A nanobody against a DUF503 domain-containing protein

The surface this nanobody covers is mostly beta strand, bordered by a few loop residues, and it mixes hydrophobic, polar and charged side chains. It belongs to a DUF503 domain-containing protein from Campylobacterota. All structures and outcomes here are computed predictions, plausible but not verified by measurement.

Target sequence: MLIIHALITLDLPYITSLKGRRKILQSIKEKLKNKNVAVADLSGEYAKEGLLELVFFASSQNDANNKIQNLHKFLDDNFPDIRYTLEYEIV

Starting nanobody: QVQLQESGGGLVQAGGSLRLSCAASGTTSRIILMGWYRQAPGKEREFVATINIFGSTNYADSVKGRFTISRDNAKNTVYLQMNSLKPEDTAVYYCAVRLGLGGLAWYWGQGTQVTVSS

Predicted structure:
Amino acid sequence: MLIIHALITLDLPYITSLKGRRKILQSIKEKLKNKNVAVADLSGEYAKEGLLELVFFASSQNDANNKIQNLHKFLDDNFPDIRYTLEYEIV
Amino acid sequence: QVQLQESGGGLVQAGGSLRLSCAASGTTSRIILMGWYRQAPGKEREFVATINIFGSTNYADSVKGRFTISRDNAKNTVYLQMNSLKPEDTAVYYCAVRLGLGGLAWYWGQGTQVTVSS
Repeated sequence: MLIIHALITLDLPYITSLKGRRKILQSIKEKLKNKNVAVADLSGEYAKEGLLELVFFASSQNDANNKIQNLHKFLDDNFPDIRYTLEYEIV
Repeated sequence: QVQLQESGGGLVQAGGSLRLSCAASGTTSRIILMGWYRQAPGKEREFVATINIFGSTNYADSVKGRFTISRDNAKNTVYLQMNSLKPEDTAVYYCAVRLGLGGLAWYWGQGTQVTVSS
């Protein structure tokens, strides 16, 4: 069983307040909880950037790769107007 | 260990311009946010400007229209172009960066003095 530590950086150029960012990030967090992914919001005072730390299990490197691709698909499908980067490492 | 090297501070007349630079080295982690903060004597450190890895910027109201932040990702360097400087801009300016995985924290430069004379 592998532990996957991932970081999503979100570009939110049209967000004008921390409250508005929180709504978007909370929506992402809620949907990921249904997928057995632990999510922490590490975003700072810069409202136009979201920073989410993820931790989840994978049974193999192939399972980890699949789960990462599913995260990409989830973001692309549900938040098509948001640029993001996704980094991960096996802990 | 990330190392931040600031430059470009100095003494300038009100209405003048300065360009600050800060080069980050000593890390292989992405620098997800770069920015500038300032601290005048007897005051708390205050936000000036940030620029994220996508080039999106944010500014304190007190500097909007006068200051421009930019970054060169190939050089891991952030710049602050300061135009129409006022005596109230006098402060020590600190470079700050936030790393992604491998160092997920804020790192601070030593600061560079900017003095604006009337």

Numbering runs sequentially along each chain and follows no antibody scheme. At the start, the binder's CDR1 loop meets target Y46, L51, T85 and E87. CDR2 lies over target T9, D11, Y46 and R83 to T85, while CDR3 reaches target H5 to L7, L42, L51, E87 and Y88. Every replacement is in the binder, and each variant is compared with its parent, the best design up to that point.

1. Binder F54 rests against target T9, D11, R83, Y84 and T85, while binder S56 has a hydrogen bond to target D11 and a backbone hydrogen bond with Y46. Would the F54Y+S56R variant be predicted to bind more weakly than the parent, or more strongly? Far more weakly, most likely. The model finds no reliable placement for it, so there are no new contacts to read. The added hydroxyl or the long arginine may crowd the area around target D11, but their effects cannot be separated. The starting design remains the parent.

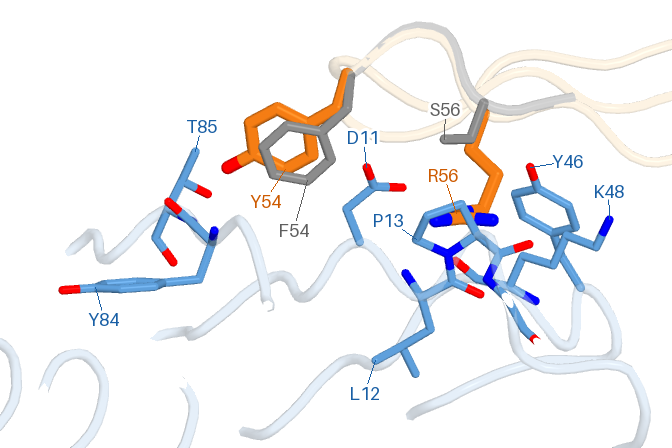
F54Y+S56R is laid onto the parent's pose near target D11, Y46, Y84 and T85, with old side chains gray, new ones orange and target residues blue. Throughout, dashed lines are the polar contacts of just the one model drawn; only those that persist from model to model count as bonds in the text.

2. Binder A105, in CDR3, has no lasting contact with the target. Could you please tell me whether A105Q improves affinity in the model? No, predicted affinity is steady. The glutamine finds no partner either, which probably explains the indifference. Elsewhere, binder R30 loses its hydrogen bond to target T85 and its contact with E87, and binder L104 lets go of target L42, at no evident cost. The replacement is not kept.

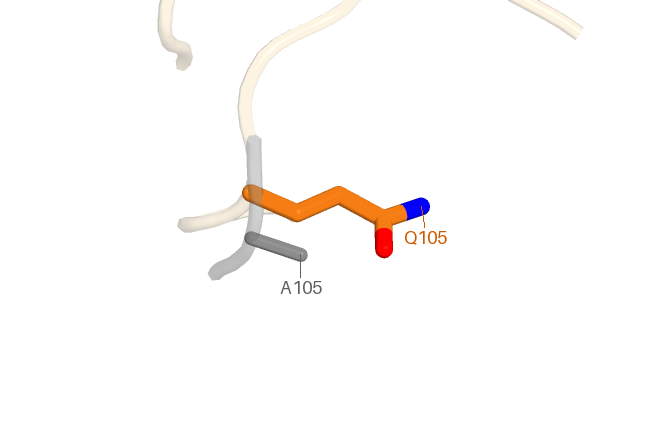
A105Q is shown with no target residue near enough to be drawn.

3. In CDR1, binder R30 hydrogen-bonds to target T85 and leans on T85 and E87, while binder L33 touches target Y46. Is modelled binding lost with R30Q+L33R? No, the model predicts a gain. Q30 retains the bond to target T85 and the contact with E87, and adds a backbone hydrogen bond with E87. R33 still meets target Y46 and now forms a salt bridge with E49. Binder F54 picks up target L10, though binder N52 loses its bond to target D11 and binder R98 eases off target L51. The new charge pair is a plausible cause, but either replacement could contribute. This variant becomes the parent.

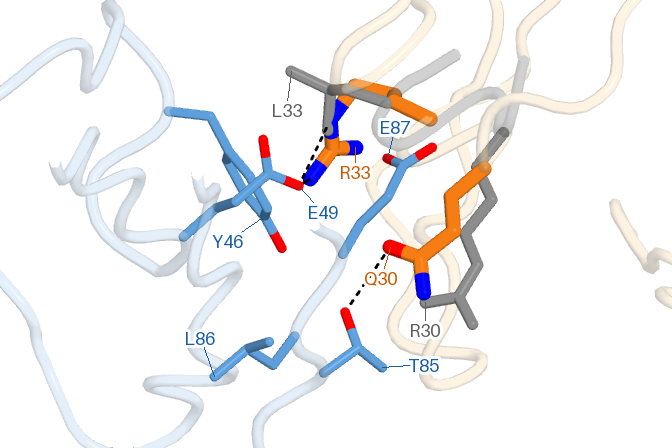
R30Q+L33R is shown beside target Y46, E49, T85 and E87.

4. In CDR3, binder R98 now only grazes target L42 and L51. Binder L101 sits against target H5, L7, E87 and Y88, with a backbone hydrogen bond to E87. After R98L+L101I, how well is the nanobody expected to bind? Probably better than before. L98 makes no persistent contact, while I101 keeps the leucine's interactions and adds target A6 and E89. Binder N52 also gains a hydrogen bond to target E49. The benefit could come from the altered fit on the strands or from removing a charge beside the target's leucines. Both replacements are carried forward.

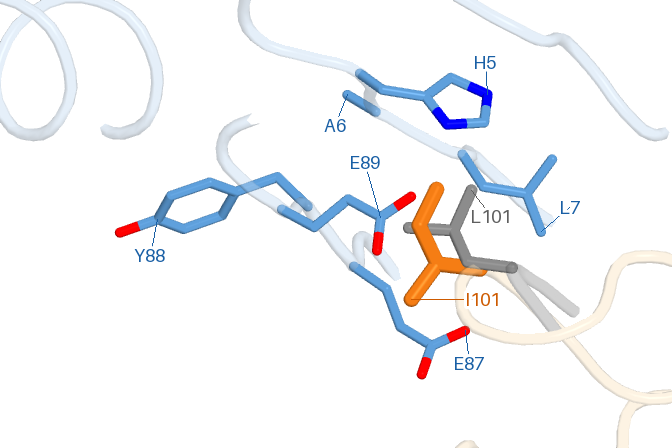
L101I is shown among target H5, A6, L7, E87, Y88 and E89.

5. Binder F54 covers target T9 to D11 and R83 to T85, with a backbone hydrogen bond to R83, and binder G102 brushes target E89. So, F54P+G102D: good idea or bad idea for binding? Bad idea; predicted binding drops sharply. No dependable pose emerges. Proline removes the aromatic ring and constrains the backbone, while aspartate brings negative charge near a target glutamate, so either could be responsible. The parent stays.

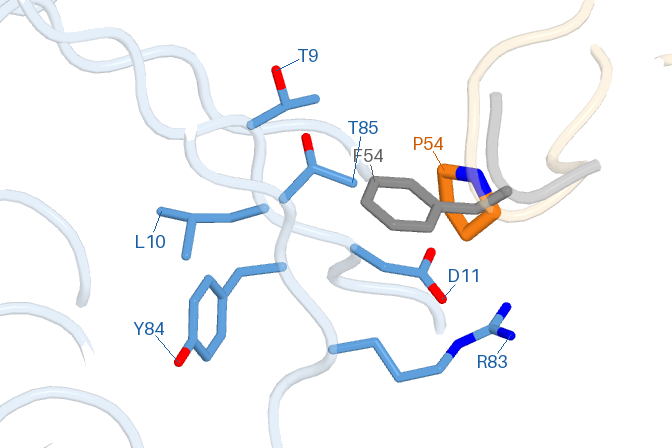
F54P is laid onto the parent's pose against target T9 to D11 and R83 to T85.

6. Binder R33 pairs with target E49, and binder F54 spans the patch between target T9 and Y84. Would R33K+F54V be expected to bind more weakly than the parent, or more strongly? Much more weakly, in all likelihood. The model cannot settle on a complex. Lysine keeps the charge but has less reach and hydrogen-bonding capacity than arginine, and valine covers much less surface than phenylalanine. Preserving charge and hydrophobic character is apparently not enough, and the variant is dropped.

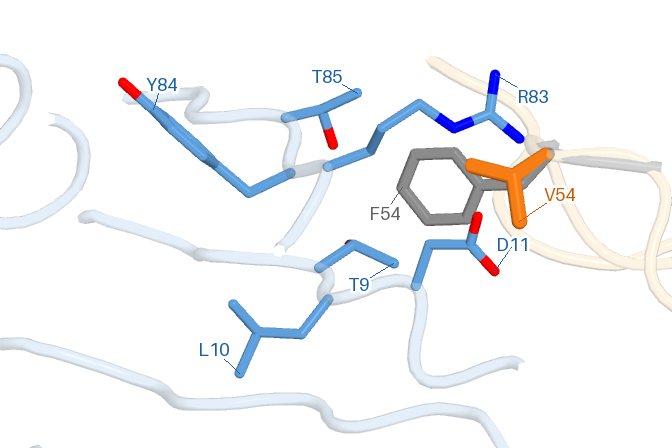
F54V is overlaid on the parent's pose beside target T9, D11, R83 and Y84.

7. Binder G100 lightly touches target L7 and E87, and binder F54 still lies across target T9 to D11 and R83 to T85. Would you kindly say whether F54L+G100S improves predicted affinity? No, modelled affinity falls steeply. The binder's position becomes uncertain. Leucine may be a poor substitute for a flat ring here, or serine may disturb a loop shape that glycine permits. Neither replacement is kept.

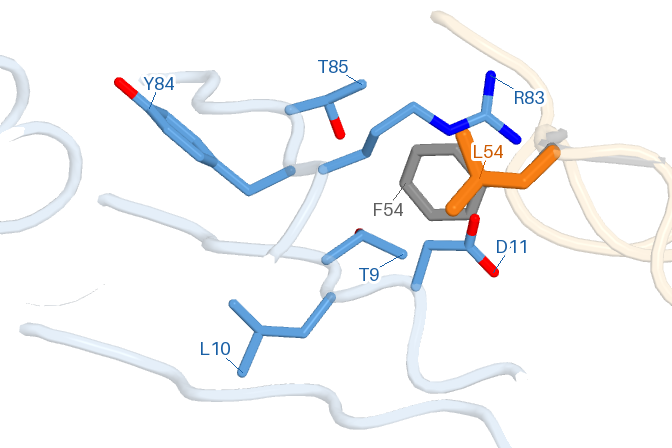
F54L is placed on the parent's pose with target T9 to D11 and R83 to T85.

8. Binder T57, in CDR2, makes only glancing contact with target Y46. Is computed binding lost with T57W? No, binding is predicted to improve. W57 forms a backbone hydrogen bond with target Y46, as does its neighbor S56. Binder Q30 settles against target T85, and binder R33 against target E49. This lone replacement earns the credit, although the contacts show no direct role for its ring. It may help by holding the CDR2 backbone in a favorable position. The variant becomes the parent.

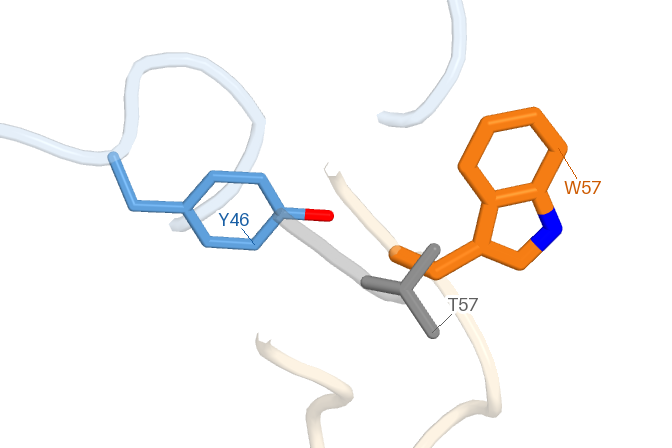
T57W is shown next to target Y46.

9. Binder S56 hydrogen-bonds to target D11 and has a backbone bond with Y46, on which binder N58 also rests. After S56T+N58D, how well is the nanobody predicted to bind? Probably better than before. T56 keeps the bond to target D11 and exchanges the one with Y46 for contact with P13 and K48. D58 only skims target Y46, and binder N52 regains its bond to target D11, while binder Q30 loses some contact with target T85. Threonine's extra methyl group plausibly adds packing while its hydroxyl serves as before, though D58 may contribute too. Both are carried forward.

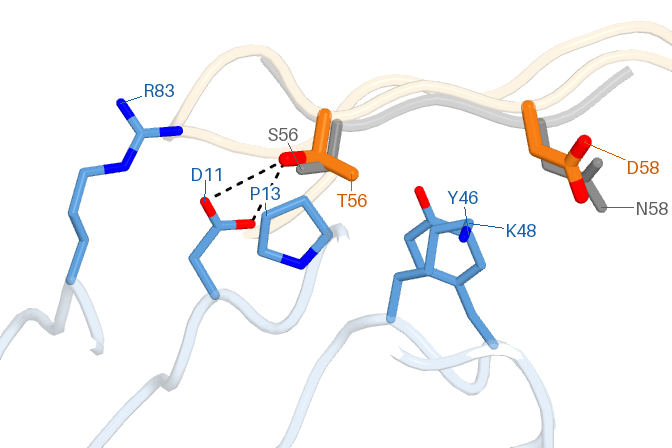
S56T+N58D is shown with target D11, P13, Y46, K48 and R83.

10. Binder N52 hydrogen-bonds to target D11, and binder G100 just reaches target L7 and E87. N52R+G100R: good idea or bad idea? Bad idea; computed binding drops a long way. R52 forms a salt bridge with target D11 and touches Y46, and R100 pairs with target E89. However, the whole binder shifts. Its R33 now reaches target T9 and E87, and its Q30 loses hold of target T85 and E87. The long side chains seem to gain their salt bridges at the expense of the overall fit. The parent is retained.

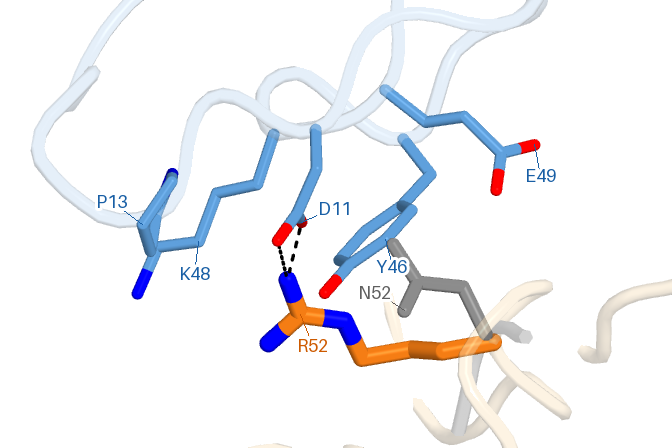
N52R is shown near target D11, P13, Y46, K48 and E49.

11. Binder S29 grazes target E87, while binder R33 lies against target Y46 and pairs with E49. Is S29N+R33F predicted to bind more weakly than the parent, or more strongly? Far more weakly, most likely. The model offers no trustworthy arrangement of the two proteins. Phenylalanine cannot form the salt bridge and its rigid ring may fit poorly, but an effect of N29 cannot be excluded. The variant is set aside.

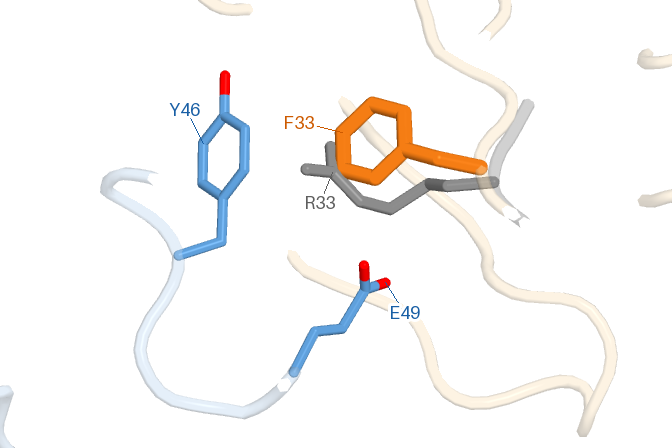
R33F is shown with target Y46 and E49.

12. Binder T56 bonds to target D11 and nestles against P13 and K48, while binder R33 engages target Y46 and E49. May I ask whether R33V+T56W improves computed affinity? No, affinity is expected to drop greatly. No convincing pose is found. Valine gives up the charge pair, and tryptophan puts a bulky ring where a small hydroxyl-bearing side chain fitted, so both may do harm. The parent is unchanged.

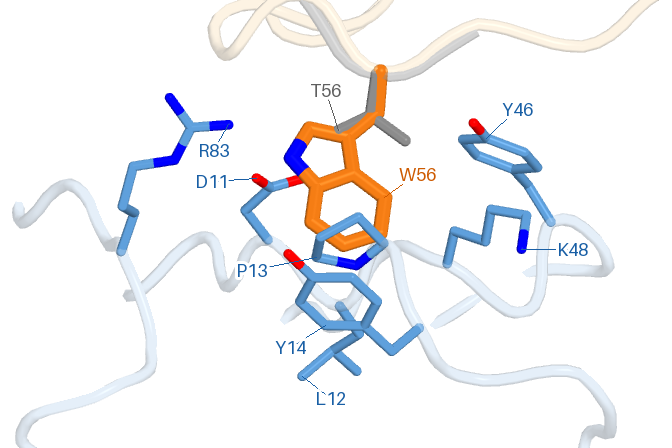
T56W is laid onto the parent's pose among target D11, P13, Y46 and K48.

13. Again, binder R33 meets target Y46 and E49, and binder T56 meets target D11, P13 and K48. Is modelled binding lost with R33Y+T56S? Yes, predicted binding declines severely. The binder cannot be placed with any certainty. Serine at 56 supported a bound pose in earlier parents, so suspicion falls more on the uncharged ring at 33, though this variant does not isolate it. Neither replacement goes forward.

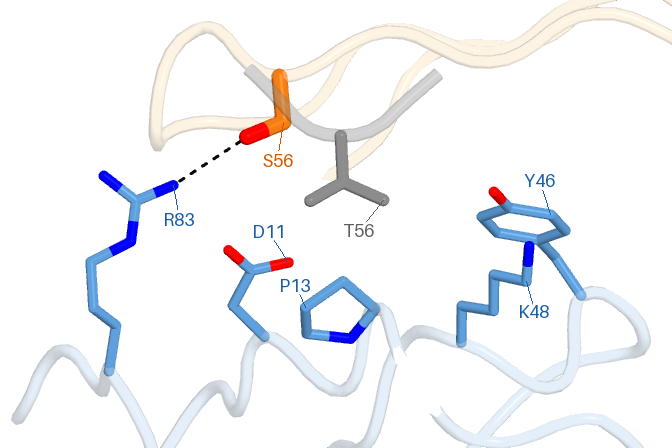
T56S is shown beside target D11, P13, Y46, K48 and R83.

14. Binder D58 has only a faint contact with target Y46. After D58R, how well is the nanobody expected to bind? Probably far less well than before. R58 touches target T9 and forms salt bridges with D11 and E49, which looks attractive in isolation. Yet binder T50 loses its packing with target Y46, binder W57 its backbone bond there, and binder I101 its contact with target Y88. Arginine may compete for acids that other binder residues already use, though the contacts only partly explain so large a drop. The parent keeps D58.

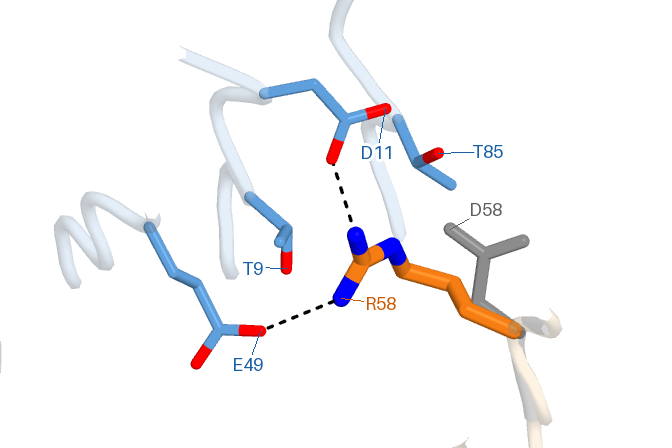
D58R is shown with the old binder laid onto the new pose, near target T9, D11, E49 and T85.

15. Binder Q30 hydrogen-bonds to target T85 and has both packing and a backbone bond with E87, while binder R33 holds target Y46 and E49. How about Q30R+R33V: good idea or bad idea? Bad idea; binding is predicted to drop. R30 touches target E87 without either hydrogen bond, and V33 touches target E49 without a salt bridge. Binder I32 and T50 lose their contacts, and binder I101 its backbone bond to target E87. The missing polar interactions probably account for the decline, and the parent stays. Since V33 still allows a pose here, T56W likely contributed to the larger loss in variant 12.

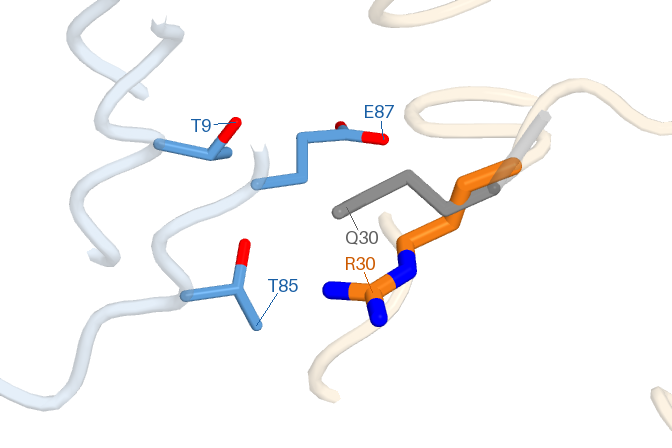
Q30R is shown with target T9, T85 and E87.

16. Binder I101 covers target H5 to L7 and E87 to E89, with a backbone hydrogen bond to E87. Would I101L be expected to bind more weakly than the parent, or more strongly? Probably neither; the two are roughly equal. Leucine keeps these interactions except the one with target A6, and binder Q30 regains packing against target T85. Either side chain seems to suit the patch, which hints that R98L mattered in variant 4, although the background has changed since. The parent keeps I101.

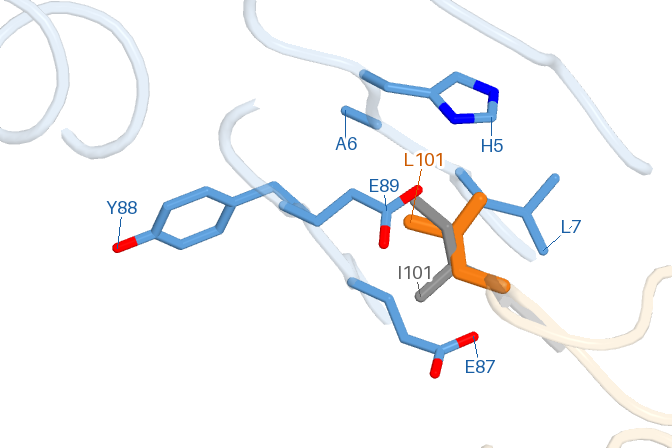
I101L is shown against target H5 to L7 and E87 to E89.

17. Binder F54 lies on target T9, D11 and R83 to T85, and binder I101 on target H5 to L7 and E87 to E89. Could you tell me whether F54Q+I101V improves modelled affinity? No, predicted affinity falls heavily. Q54 has no stable contact, and V101 reaches only target A6, E87 and Y88. The binder moves, bringing its framework residues Y37, R45 and F47 toward target E45 and Y46 and pulling its Q30 off target T85 and E87. Reduced hydrophobic coverage at one or both sites probably loosens the original pose. The variant is not kept.

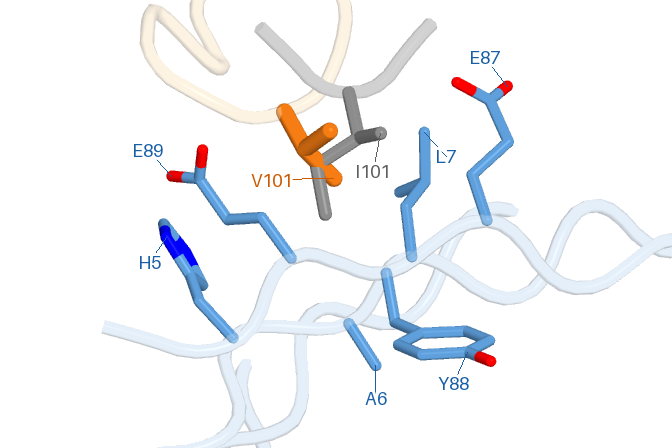
I101V is shown with target H5, A6, L7, E87, Y88 and E89.

The best design overall is variant 9, which carries R30Q+L33R+S56T+T57W+N58D+R98L+L101I and is predicted to bind far better than the starting nanobody.

Final sequence: QVQLQESGGGLVQAGGSLRLSCAASGTTSQIIRMGWYRQAPGKEREFVATINIFGTWDYADSVKGRFTISRDNAKNTVYLQMNSLKPEDTAVYYCAVLLGIGGLAWYWGQGTQVTVSS

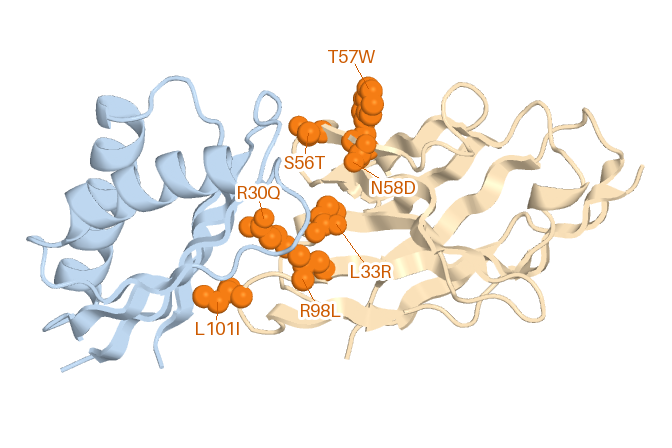
The final complex is shown with the target pale blue, the binder pale orange and the side chains that differ from the start as orange spheres.

The predictions favor a binder that covers this target's strands with hydrophobic side chains. At binder position 54 they favor phenylalanine, lying over target T9, D11 and R83 to T85. Every variant that replaces it fares far worse, though each also carries a second replacement. At binder position 101, isoleucine or leucine serves about equally over target H5, L7 and E87 to E89. Binder I32 adds contact with target L51, and binder L104 with target L7 and L42, but neither is varied.

Around these, the predictions favor well-placed polar groups on the binder: glutamine at 30 for target T85 and E87, arginine at 33 for target Y46 and E49, and compact hydrogen-bonding residues, N52 and T56, for target D11. Tryptophan at binder position 57 is the only replacement shown to help on its own, apparently through the backbone near target Y46. Binder D58 and L98 belong to favorable pairs but make little or no contact.

The predictions argue against giving up binder F54 or R33, and against bulky side chains at binder position 56. They also discourage adding arginine simply because a target acid is nearby: the variants with arginine at 58, or at 52 and 100, form new salt bridges, lose established contacts and are expected to bind far more weakly.